A lysine on a loop of pyridoxamine 5'-phosphate oxidase stands out in this site, between a largely hydrophobic stretch of strands and a helix bearing leucines, a serine and a glutamate. The binder is a helical minibinder of 72 residues. Every structure and outcome here is a model's prediction, and none comes from experiment.

Target sequence: MNDVKEFLEQNPVEYLATIGLDGEAKVRPIMYYFEENGKYYFCTSTQKPMYKELEANPKFELTAANPEFKWLRISGEVEWIDDIELKQKVIDSNELVESLYGSGDNPIFAVFTIKEGAKAVIADFSGEPAKKYEL

Starting binder: GTERTARRLAKRSDSSIARGVIAYLRAAGVKDVGGTLEDPLMMTMQAIKQAKSQEEKLAILRRFFREWRASQ

Each design is made from, and compared with, the reference: the best binder so far, initially the starting one.

The first design is R26V/M42R. Binder Arg26, in helix 2, hydrogen-bonds to the backbone of target Ser99, while Met42, in helix 3, rests on target Pro29, Ile30 and Met31. Introduced into the binder, the pair gives a predicted affinity that is severely compromised. No reliable bound arrangement emerges, though a charge on that hydrophobic patch is a plausible cause.

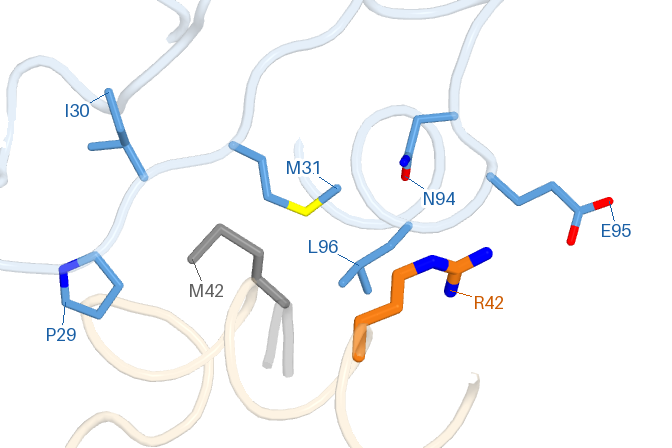
M42R beside target Pro29, Ile30 and Met31, with the old side chain gray, the new one orange and target residues blue. These views use one predicted model apiece and draw its polar contacts as dashes; only those that persist from model to model count as bonds in the text.

G34A changes a helix 3 glycine that only grazes target Lys48 and Leu100. Under this variant, interaction with the target is predicted to be favoured, and it becomes the reference. The added methyl meets target Leu100 and Tyr101, probably filling a small space while steadying the helix.

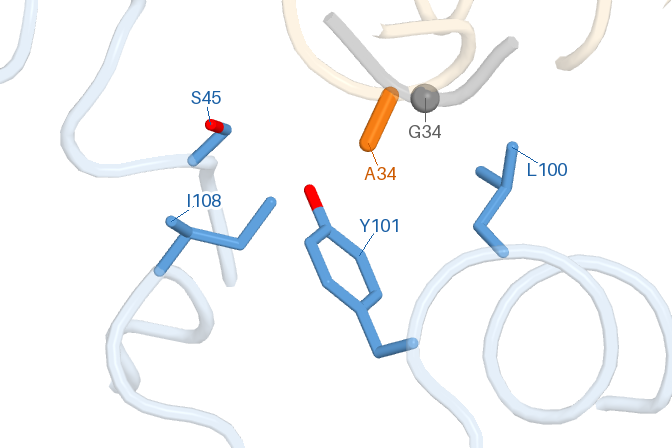
G34A with target Leu100 and Tyr101.

S15A/I22V alters helix 2, where Ser15 lies against target Glu95, and Ile22 against target Leu96, Ser99 and Leu100. The pair greatly improves predicted binding and is carried forward. Ala15 keeps the serine's contact, and Val22 gives up Leu96. Alanine's helix preference or a closer fit at valine may help, but neither mutation is tested alone.

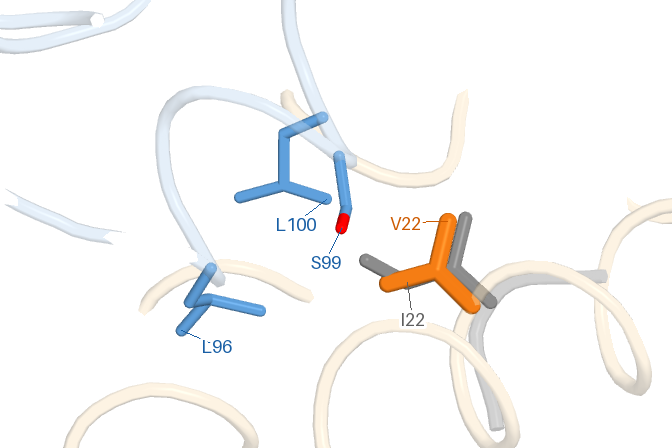
I22V with target Leu96, Ser99 and Leu100.

R26K/M45I replaces binder Arg26, now bonded to the target backbone at Ser99 and Leu100, and helix 3's Met45, which touches target Leu96. If you make both mutations, computed binding goes down. Lys26 bonds only to Ser99 and Ile45 scarcely reaches Leu96, so lost reach at either position could be responsible.

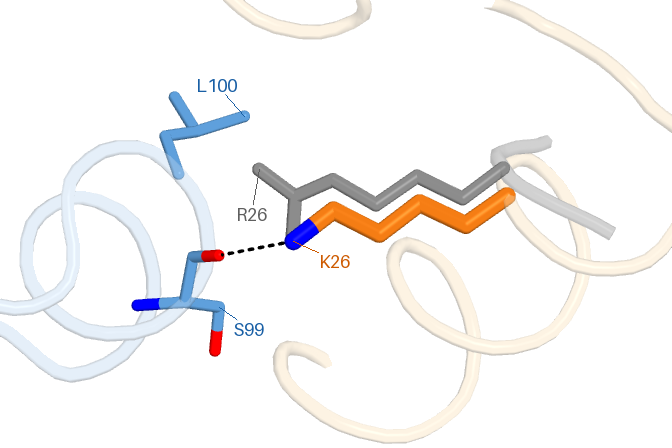
R26K with target Ser99 and Leu100.

A15L/D32T changes binder Ala15, against target Glu95, and loop residue Asp32, which skims target Gln47 and Ile108. With both present, the binder's hold is expected to loosen. Leu15 still meets Glu95, Thr32 settles on Gln47, and binder Arg19 gains a salt bridge to target Glu98 among other new polar bonds. These contacts do not explain the decline.

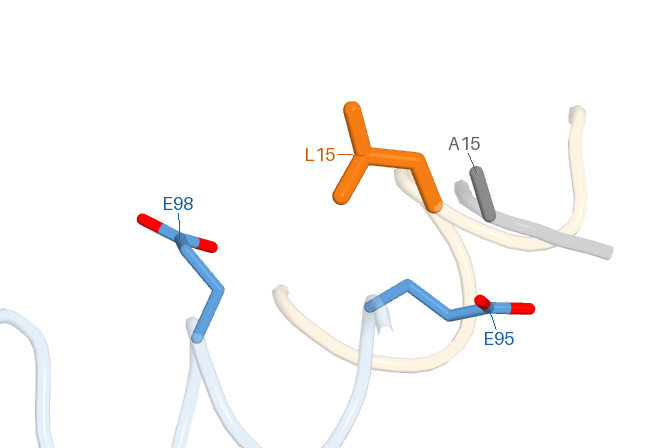
A15L with target Glu95 and Glu98.

R19M/G35Q involves marginal contacts: helix 2's Arg19 brushes target Glu95 and Ser99, and helix 3's Gly35 brushes target Ser45, Gln47 and Lys48. Together the mutations give a much lower modelled affinity. Met19 now lies on Glu95 and Gln35 on Gln47. Removing a positive charge near glutamate, or crowding the target loop, may outweigh that packing.

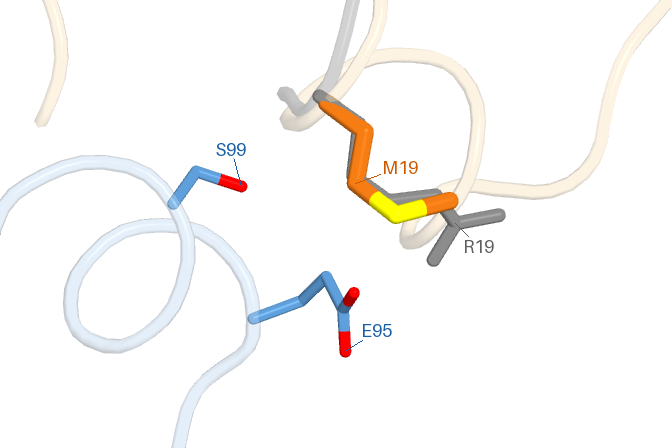
R19M with target Glu95 and Ser99.

A15N/A18H replaces helix 2 alanines that both touch target Glu95, with Ala18 also meeting target Leu96. Under this variant, the predicted interaction is strongly disfavoured. Those contacts persist, and His18 adds a hydrogen bond to the Glu95 backbone. Larger polar groups may simply sit badly where the helices approach closely.

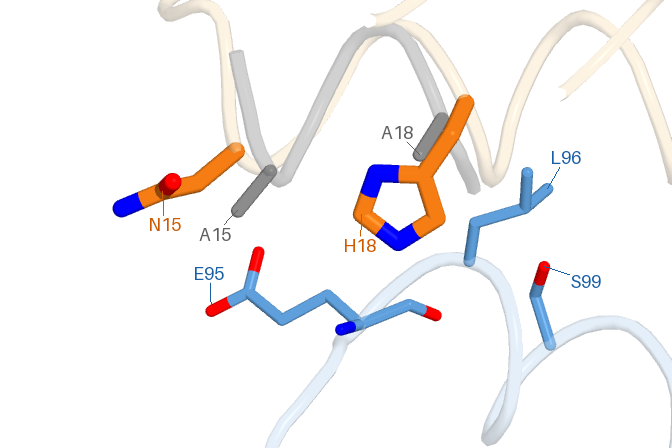
A15N/A18H with target Glu95, Leu96 and Ser99.

D39F/M42N changes helix 3, where Asp39 forms a salt bridge with target Lys48 and Met42 covers target Pro29, Ile30 and Met31. The pair sharply weakens predicted binding. Phe39 lies on Pro29, while Asn42 touches target Met31 and Leu96. Both the lost charge pair and an amide on a hydrophobic surface are likely costs.

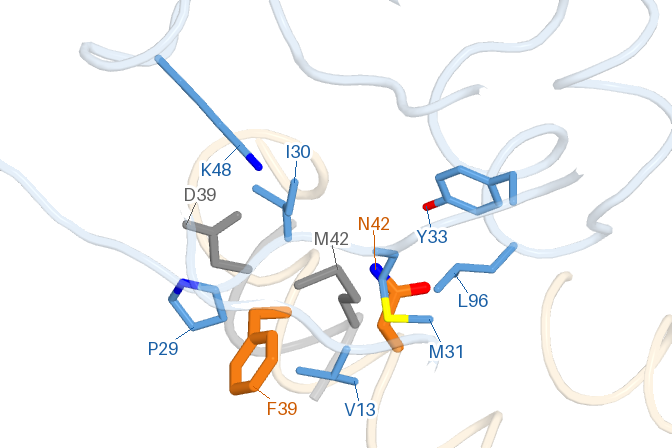
D39F/M42N with target Pro29, Met31, Lys48 and Leu96.

A18Y/D32H replaces binder Ala18, against target Glu95 and Leu96, and Asp32, at the fringe of target Gln47 and Ile108. If you make these mutations, modelled binding goes far down. Both new side chains make only glancing contact, though polar bonds appear elsewhere. Tyrosine may be too large for the alanine's space, as histidine may have been.

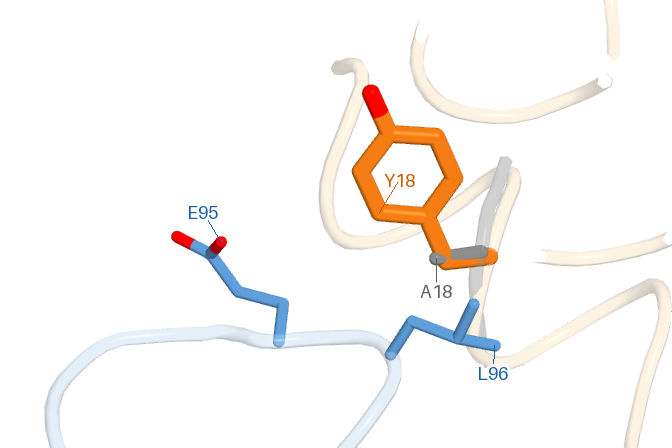
A18Y with target Glu95 and Leu96.

D39I changes only the binder aspartate paired with target Lys48. Provided it is present, the binder's hold is predicted to loosen. Ile39 rests on target Arg28 and Pro29, and binder Met43 loses target Val13. The new packing apparently fails to repay the salt bridge.

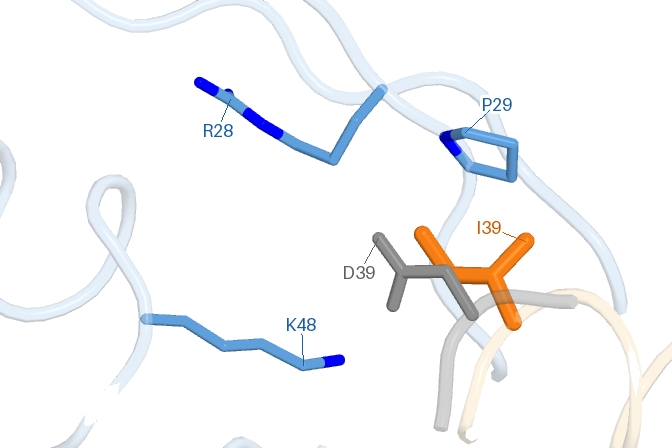
D39I with target Arg28, Pro29 and Lys48.

R26L/D39P replaces that aspartate along with the arginine bonded to target Ser99 and Leu100. Introduced into the binder, the pair leaves computed affinity badly compromised. Leu26 finds no lasting partner, Pro39 meets target Pro29, and binder Ala18, Val22 and Glu38 each lose some packing. Both polar links are gone, and proline may also distort helix 3.

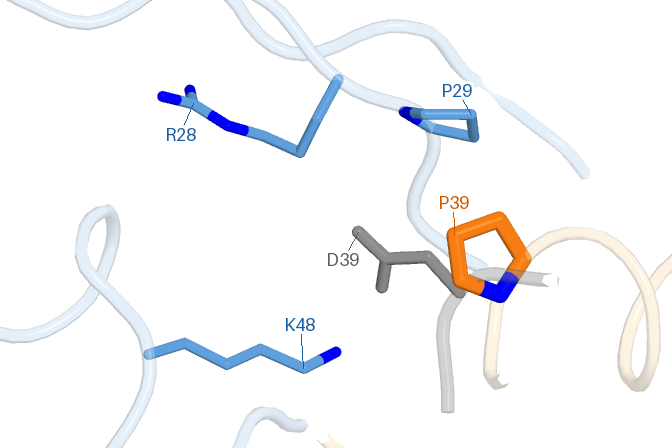
D39P with target Arg28, Pro29 and Lys48.

A34W changes the binder alanine lying against target Leu100 and Tyr101. Under this variant, interaction is expected to be heavily disfavoured. Trp34 keeps both contacts, reaches target Ile108 and bonds to the Leu100 backbone, so contacts alone do not account for the result. With alanine ahead of both glycine and tryptophan, the space probably suits only a small group.

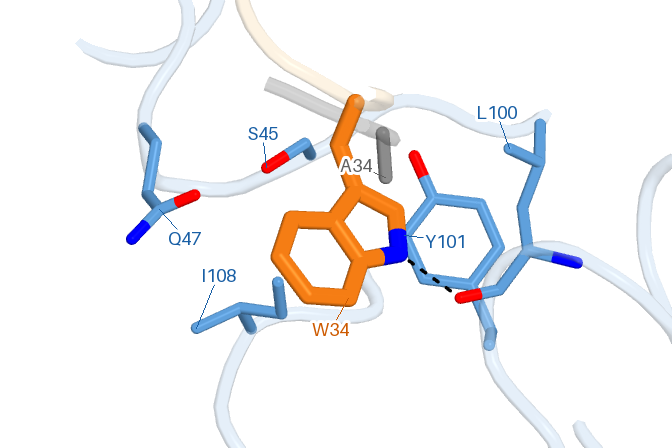
A34W with target Leu100, Tyr101 and Ile108.

R26I/D39Y again changes the binder's links to the target's Ser99 and Leu100 backbone and to its Lys48. The pair greatly weakens modelled binding. Ile26 makes no stable contact and Tyr39 leans on target Pro29, while binder Ala18 loses target Leu96 and binder Glu38 loses target Tyr101. Hydrophobic groups seem unable to stand in for these charged residues.

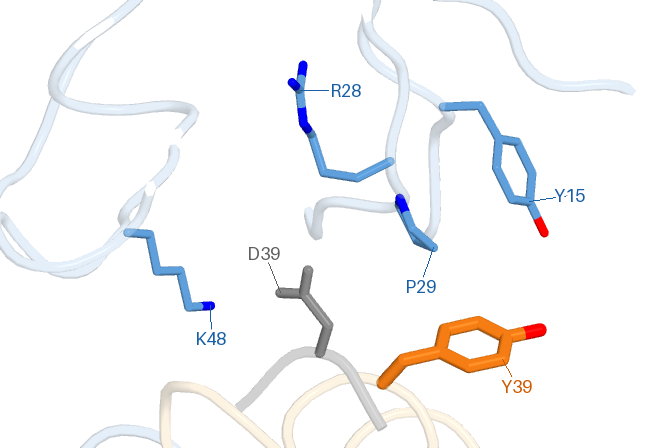
D39Y with target Tyr15, Arg28, Pro29 and Lys48.

E38N/D39V replaces neighbouring helix 3 acids, both salt-bridged to target Lys48; Glu38 also touches target Leu100 and hydrogen-bonds to target Tyr101. If you make both mutations, predicted binding goes down. Asn38 hydrogen-bonds to Lys48, Val39 meets target Pro29, and binder Met43 leaves target Val13. The resemblance to D39I suggests that losing Asp39 could be enough.

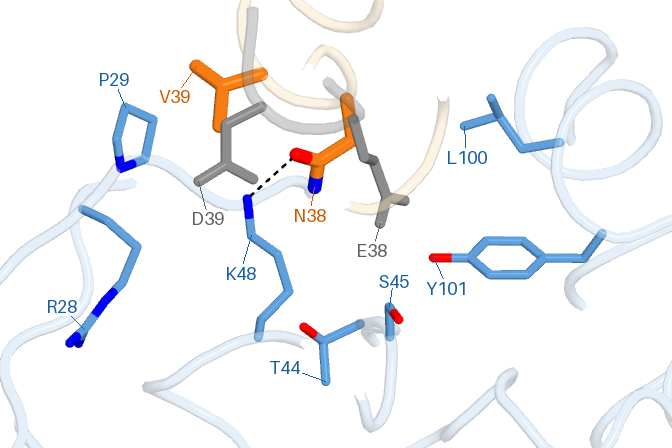
E38N/D39V with target Pro29, Lys48 and Tyr101.

E38V/D39K changes the same acidic partners of target Lys48. With this pair present, the binder's hold is expected to loosen drastically. The model cannot place the binder with confidence, so repulsion between the new lysine and target Lys48 is only a reasonable guess.

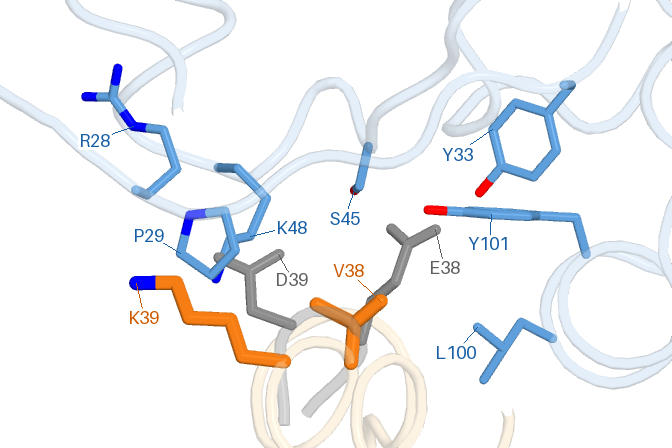
E38V/D39K with target Arg28, Lys48 and Tyr101.

E38G/Q46Y changes binder Glu38, which engages target Lys48, Leu100 and Tyr101, and Gln46, farther along helix 3 against target Val13 and Met31. Introduced together, the mutations give an improved predicted affinity, and the design becomes the reference. Gly38 hardly reaches Lys48, while Tyr46 keeps the glutamine's contacts and adds target Pro12. Broader aromatic packing may help, as may no longer burying a carboxylate, but the effects are not separated.

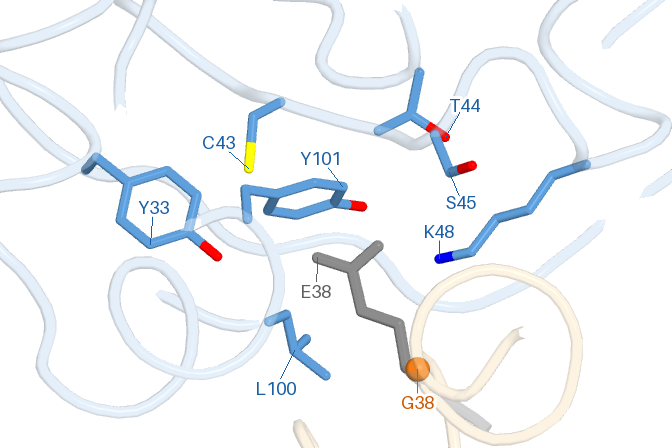
E38G with target Lys48, Leu100 and Tyr101.

The best design overall carries S15A/I22V/G34A/E38G/Q46Y. It is predicted to bind far better than the starting binder, with a confidently modelled interface.

Final binder: GTERTARRLAKRSDASIARGVVAYLRAAGVKDVAGTLGDPLMMTMYAIKQAKSQEEKLAILRRFFREWRASQ

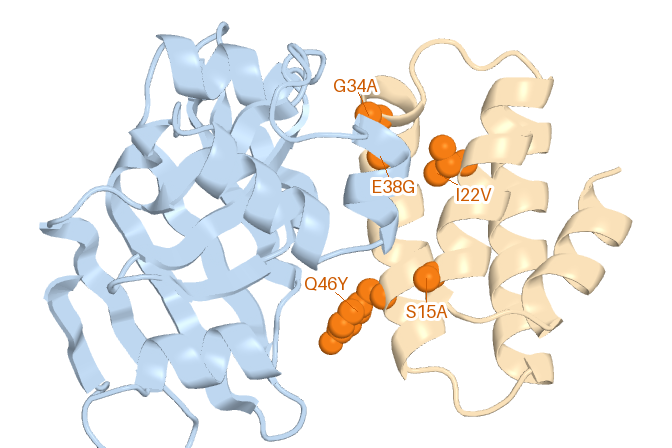
The final complex, with the target pale blue, the binder pale orange and side chains that differ from the start as orange spheres.

Against the target helix from Glu95 to Tyr101, the predictions favour compact nonpolar side chains: alanine at binder positions 15, 18 and 34 and valine at 22, supported by Val33, Leu41 and Met45. They also favour binder Arg26 to reach the backbone of target Ser99 and Leu100, and binder Asp39 to pair with target Lys48. A second acid at 38 is dispensable, at least alongside Tyr46. Over target Pro12, Val13 and Pro29 to Met31, they prefer the larger hydrophobic surfaces of binder Met42, Met43 and Tyr46.

The predictions argue against bulk at binder positions 15, 18 and 34, polar or charged groups at 42, and replacing Arg26 or Asp39, although only positions 34 and 39 are tested singly. Extra contacts alone are a poor guide to a better design.